Designing a minibinder against an Actinomycetes tetratricopeptide repeat protein

The target was a tetratricopeptide repeat protein from Actinomycetes: MSTDEPTMADIAAAAQAGRDGRRAEARERLTSLWERLGPDGDPLDRVTVAHFLADLQDDAREELAWDERALAAVADLTDDRAQQEHAGLRVRGFLPSLHLNLADVHRRLGDEPAAREHLAAAEAASGDLPDGDYGDLVRSGLAHVRTALEAGSTDPLPTAP

The starting minibinder, and first template, was: MKKFRLEYGRSLLPNEYEEVKRFIEEQPDSPDKETAVKALEQYASARTINQYWAAAIMLNVVLERLQ

Nothing was tested at the bench; all structures and effects on binding are a model's predictions.

The first variant was R5K+L6E. In a binder loop, Arg5 formed a salt bridge with the target's Glu85 and hydrogen bonded to His86, which Leu6 only grazed. The variant looked like a worse predicted binder than the template. The model could not place it reliably, leaving no contacts to explain why.

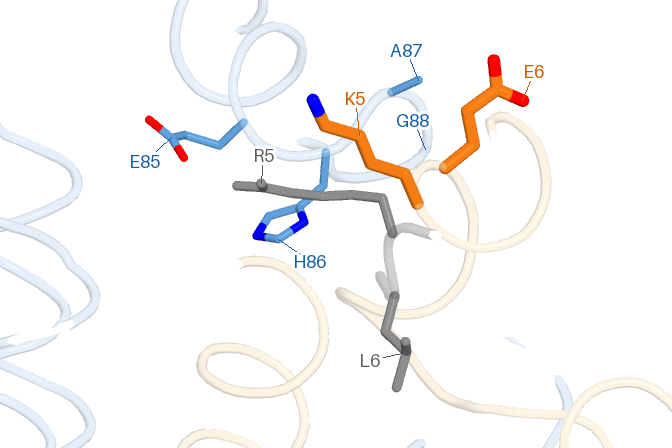
R5K+L6E near the target's Glu85 and His86, with old side chains in gray, new ones in orange and target residues in blue. Here and below, any dashes link polar atoms that lie close in one sampled model; some don't hold up in repeat predictions, and the text doesn't count them.

W53E replaced a tryptophan in the binder's third helix that lay against the target's His51, Phe52 and Phe94. What it did, basically, was boost predicted binding, and it became the template. Glu53 hydrogen bonded to the target's His51, Ser97 and Tyr134. This aromatic-looking site has polar groups, which a carboxylate probably satisfied better than tryptophan could.

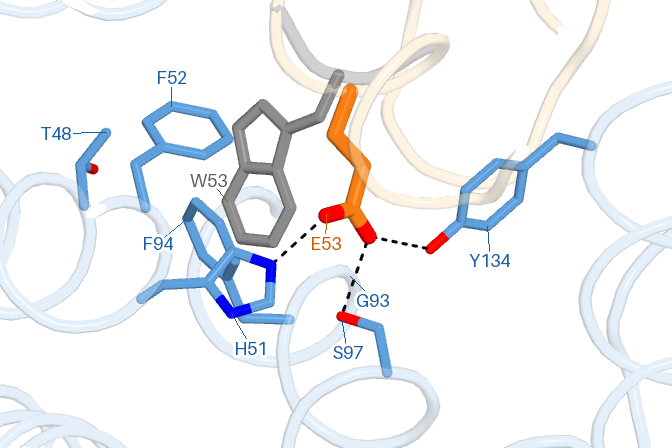
W53E among the target's His51, Phe52, Phe94, Ser97 and Tyr134.

E53I put a branched hydrocarbon in place of that hydrogen-bonding glutamate. Relative to the template, it reduced predicted binding. Ile53 touched the target's Phe94 and Tyr134, but nonpolar contact apparently could not make up for the lost bonds.

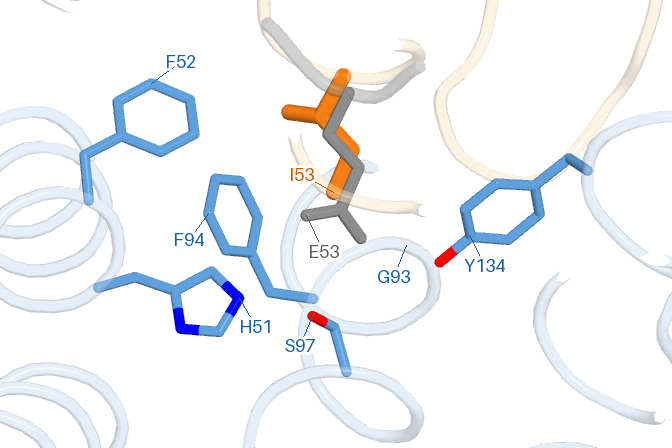
E53I beside the target's His51, Phe94, Ser97 and Tyr134.

S11A+E53D shortened the same glutamate and removed the hydroxyl of binder Ser11, which bonded to the backbone of the target's Asp133 and Tyr134. Applied to the template, the pair disfavored binding in the model. Asp53 kept the glutamate's hydrogen bond partners, but the pose shifted and Ala11 only brushed Tyr134. The missing hydroxyl, the shorter acid or both could have been responsible.

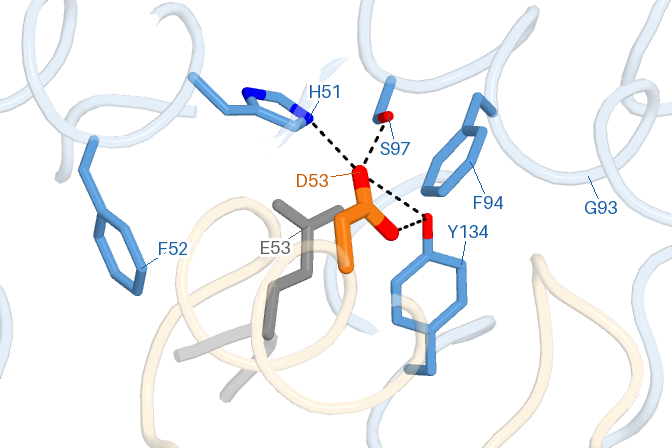
E53D with the target's His51, Ser97 and Tyr134.

T48L+E53I combined isoleucine in place of Glu53 with a change at binder Thr48, a loop residue in faint contact with the target's Leu137 and Thr159 to Pro161. Given these substitutions, the model expected greatly diminished binding and found no dependable pose. E53I alone had cost less, so Leu48 probably added to the damage.

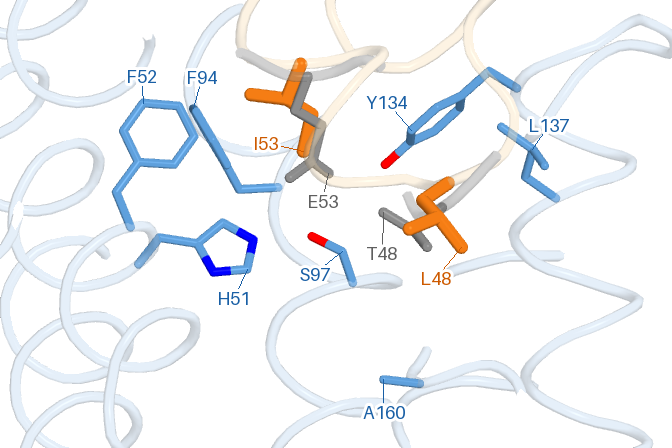
T48L+E53I near the target's His51, Ser97, Tyr134, Leu137 and Ala160.

In G9T+I57L, the binder's loop residue Gly9 skimmed the target's Leu129, Pro130 and Tyr134, while Ile57 in the third helix rested on its Met8 and Phe52. This variant looked like a better predicted binder and became the template. Thr9 settled against the target's Gly93 and Tyr134, and Leu57 added its Ala12. Either may have helped by covering more nonpolar surface.

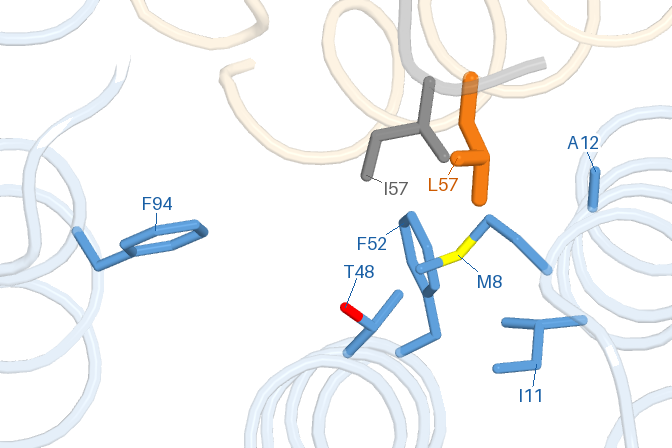
I57L against the target's Met8, Ala12 and Phe52.

A54N+A55V enlarged two alanines in the binder's third helix, the first against the target's Phe52 and the second just reaching its Arg19. What the pair did, basically, was cut predicted binding sharply. Asn54 still met Phe52 and Val55 pressed on Arg19, but binder Gln42 lost its hydrogen bonds to Arg19 and the target's Asp20. The extra bulk may have crowded a close fit.

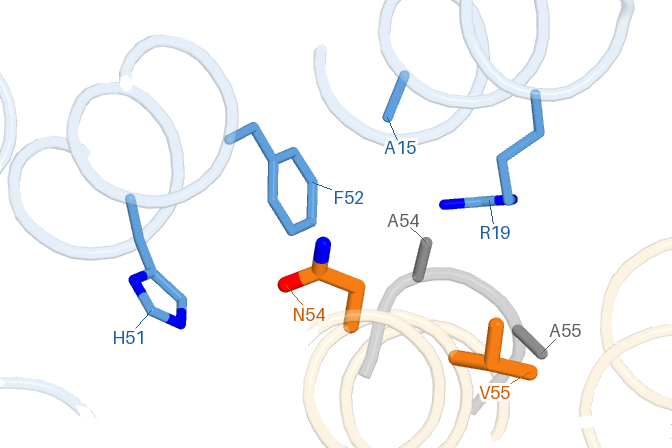
A54N+A55V beside the target's Ala15, Arg19 and Phe52.

S11I replaced the binder serine bonded to the backbone of the target's Asp133 and Tyr134. Relative to the template, it reduced predicted binding greatly. Ile11 touched Tyr134 but had no hydroxyl to offer. Together with the earlier alanine variant, this suggested that the serine's bonds anchored the loop.

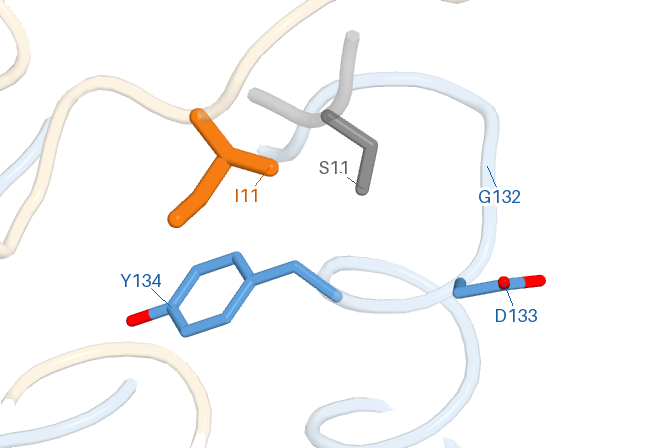
S11I at the target's Gly132, Asp133 and Tyr134.

A46Q+Y52V changed binder Ala46, at the edge of the target's Arg19, and binder Tyr52, which leaned on its Tyr134. Applied to the template, the pair disfavored predicted binding. Gln46 found no lasting partner, and Val52 met the target's Leu137 instead. Losing the aromatic contact may have mattered, though neither substitution was tried alone.

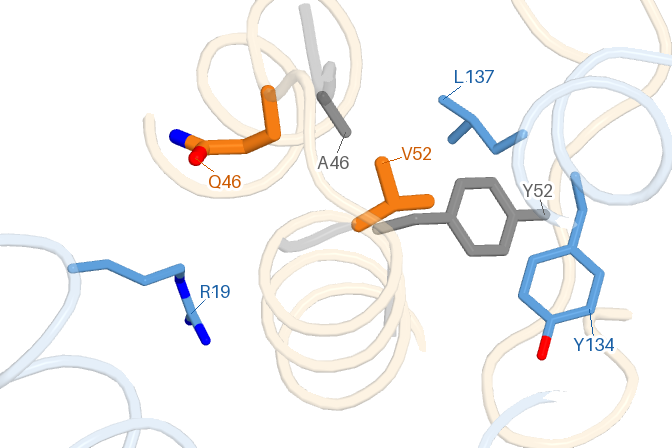
A46Q+Y52V near the target's Arg19, Tyr134 and Leu137.

E7K+E53K reversed two binder charges: Glu7 lay against the target's His86 and Gly88, and Glu53 bonded to its His51 and Tyr134. Given this pair, the model expected much weaker binding. The binder took a different pose, with Lys53 making no stable contact and Lys7 bonding to the backbone of the target's Asp55, near the like charge of its Arg23. Lysine probably could not stand in for Glu53 as a hydrogen bond acceptor.

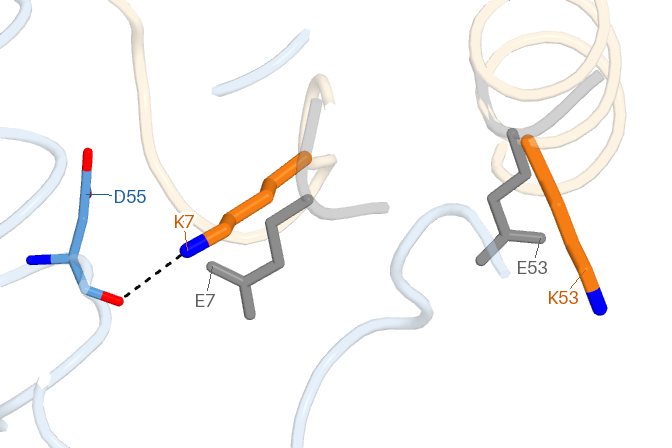
E7K+E53K with the target's Asp55, the old binder laid onto the new pose.

R5Y+Y8L altered binder Arg5, salt-bridged to the target's Glu85 and bonded to its His86, and binder Tyr8, which touched its Leu89. The variant looked like a better predicted binder and became the template. Tyr5 lay against His86, Leu8 reached the target's Tyr134, and binder Thr9 gained contact with its Leu129. The salt bridge was evidently dispensable, and the loop may have seated better on nonpolar surface.

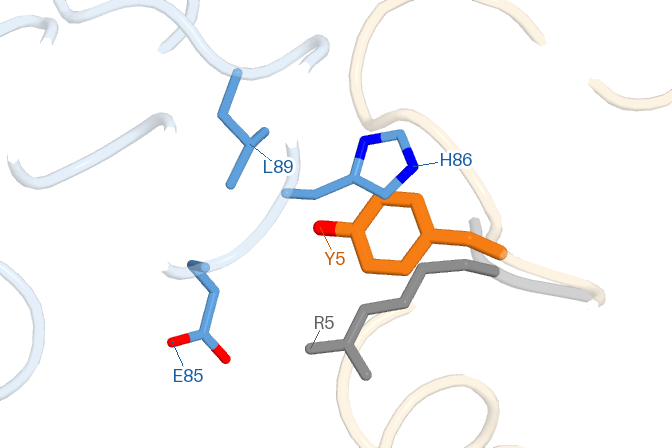
R5Y near the target's Glu85, His86 and Leu89.

Q42N shortened a glutamine in the binder's second helix that bonded to the target's Gln16 and Asp20 and, through its backbone, to Arg19. What it did, basically, was leave predicted binding as it was, and the template stayed. Asn42 lost the bond to Asp20 but kept the others, so that bond probably contributed little.

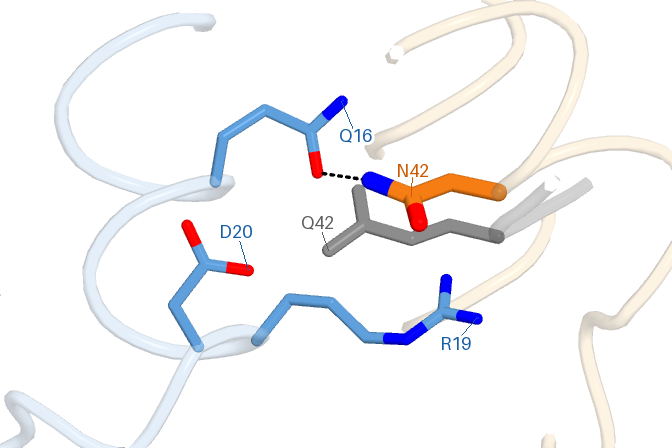
Q42N facing the target's Gln16, Arg19 and Asp20.

Q42D+A55S changed that same glutamine along with binder Ala55, which lightly touched the target's Arg19. Relative to the template, the pair improved predicted binding and was carried forward. Asp42 kept the bonds to Gln16 and Arg19 despite sitting near the like-charged Asp20, while Ser55 only grazed Gln16 and Arg19. Binder Leu8 also gained the target's Leu89 and Phe94. The contacts did not show which substitution helped.

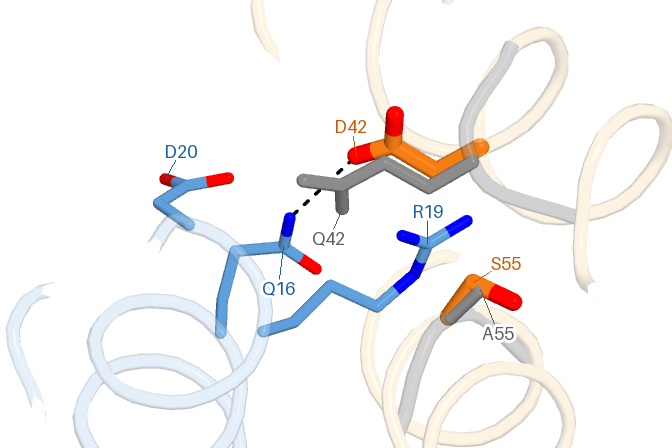
Q42D+A55S beside the target's Gln16, Arg19 and Asp20.

D42F+Y43M replaced binder Asp42, bonded to the target's Gln16 and Arg19, and Tyr43, which had no regular contact with the target. Applied to the template, the pair disfavored predicted binding. Phe42 lay against both residues but lost the bond to Gln16, and Met43 stayed off the interface. Binder Leu8 also lost contacts. A large ring probably suited this polar patch poorly.

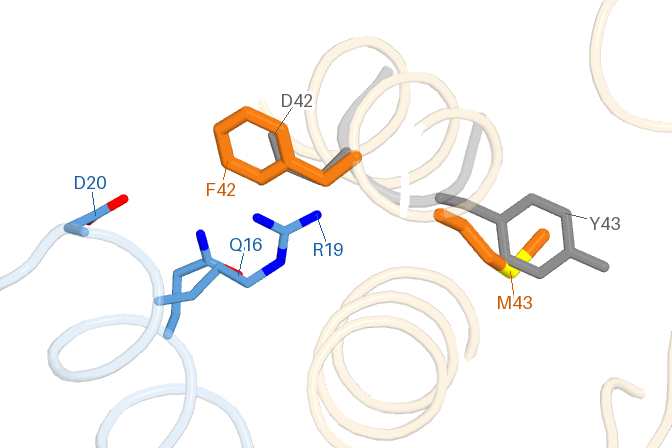
D42F+Y43M near the target's Gln16, Arg19 and Asp20.

E53L swapped out the binder glutamate bonded to the target's His51, Ser97 and Tyr134. Given this substitution, the model expected severely diminished binding. Leu53 kept contact with the target's Phe52 and Phe94 but made none of those bonds, which again pointed to a need for a polar tip here.

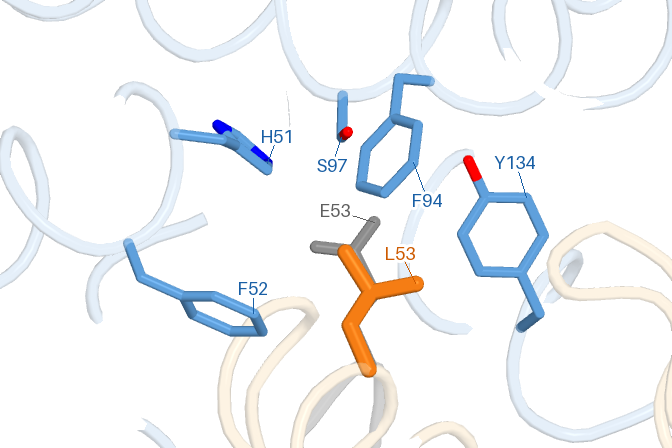
E53L among the target's His51, Phe52, Phe94, Ser97 and Tyr134.

A46Y put a large ring at the binder loop alanine that just reached the target's Arg19. The variant looked like a far worse predicted binder than the template. Tyr46 met the target's Asp133 and Leu137, but binder Ser11, Asn50 and Ala54 each lost an interaction. The ring may have nudged the binder out of position.

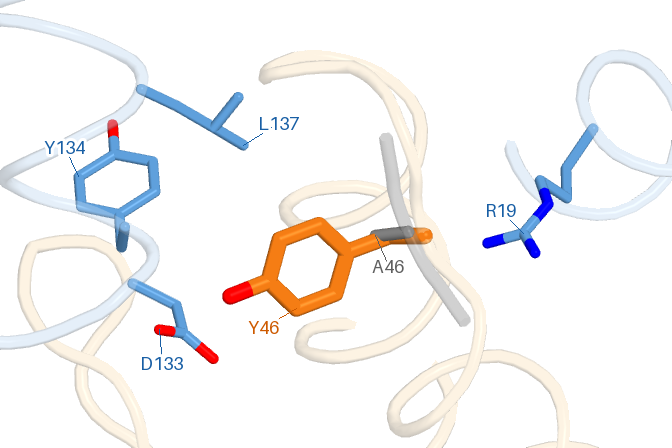
A46Y with the target's Arg19, Asp133, Tyr134 and Leu137.

Y5D+D42E changed binder Tyr5, by now without a consistent target contact, and lengthened Asp42, bonded to the target's Gln16 and Arg19. What the pair did, basically, was reduce predicted binding steeply. Glu42 formed a salt bridge with Arg19 but lost both hydrogen bonds and remained near Asp20. Asp5 hardly reached the target's His86, and binder Leu8 lost much of its contact. Either substitution may have unseated the binder.

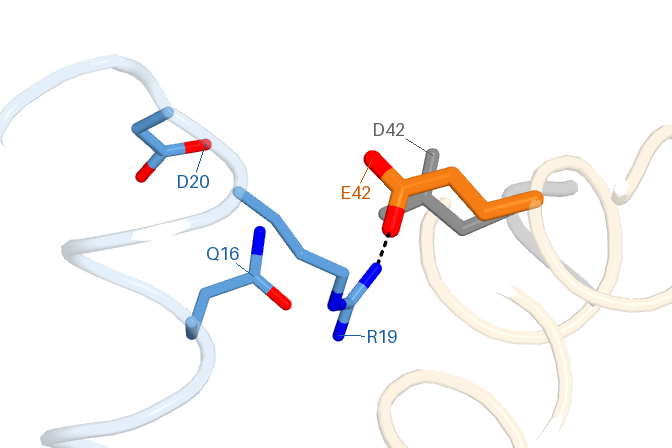
D42E facing the target's Gln16, Arg19 and Asp20.

L8M replaced the binder leucine nestled among the target's Leu89, Gly93, Phe94 and Tyr134. Relative to the template, it reduced predicted binding. Met8 of the binder kept only Phe94, and neighboring Thr9 lost the target's Leu129. Leucine's branched shape probably filled this hollow better than a flexible, unbranched chain.

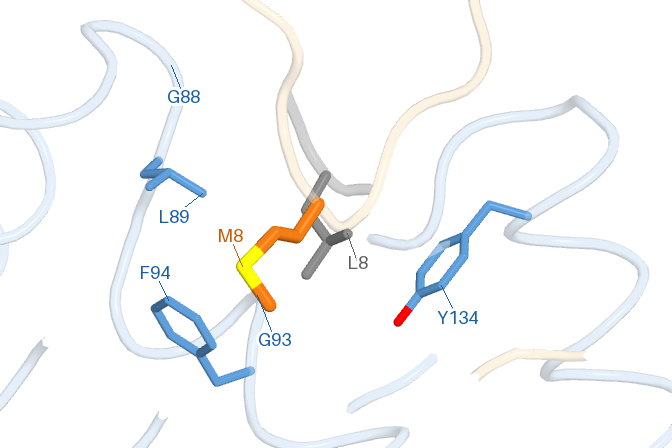
L8M among the target's Leu89, Gly93, Phe94 and Tyr134.

The best design overall carried R5Y+Y8L+G9T+Q42D+W53E+A55S+I57L. It had a confidently modelled interface and was predicted to bind far better than the start. Its sequence was: MKKFYLELTRSLLPNEYEEVKRFIEEQPDSPDKETAVKALEDYASARTINQYEASALMLNVVLERLQ

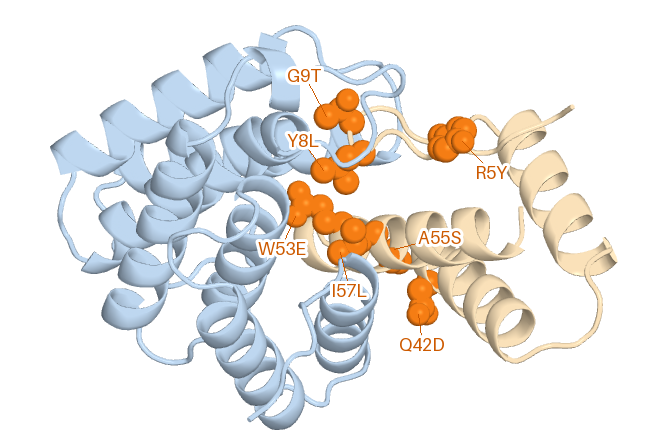
The final complex, with the target in pale blue, the binder in pale orange and side chains that differ from the start as orange spheres.

For this target, the predictions most clearly favored two polar anchors on the binder: glutamate at 53, bonding to the target's His51, Ser97 and Tyr134, and serine at 11, bonding to the backbone of its Asp133 and Tyr134. Around them, they favored compact side chains on nonpolar surface, with leucine at 8 against the target's Leu89 and Phe94, threonine at 9 against its Gly93 and Tyr134, and leucine at 57 against its Met8 and Ala12, although the last two were only tried together. Binder Tyr52 stayed against the target's Tyr134, and Ile49, Met58 and Val61, never varied, supplied further nonpolar contact. At binder position 42, the predictions favored a polar side chain able to bond to the target's Gln16, with aspartate doing best when paired with Ser55.

The predictions argued against hydrophobic residues at binder positions 11 and 53, lysine at 53, methionine at 8, and added bulk at 46 or at 54 and 55 together. Salt bridges were an unreliable guide: predicted binding improved in a variant that gave one up and fell in a variant that gained one.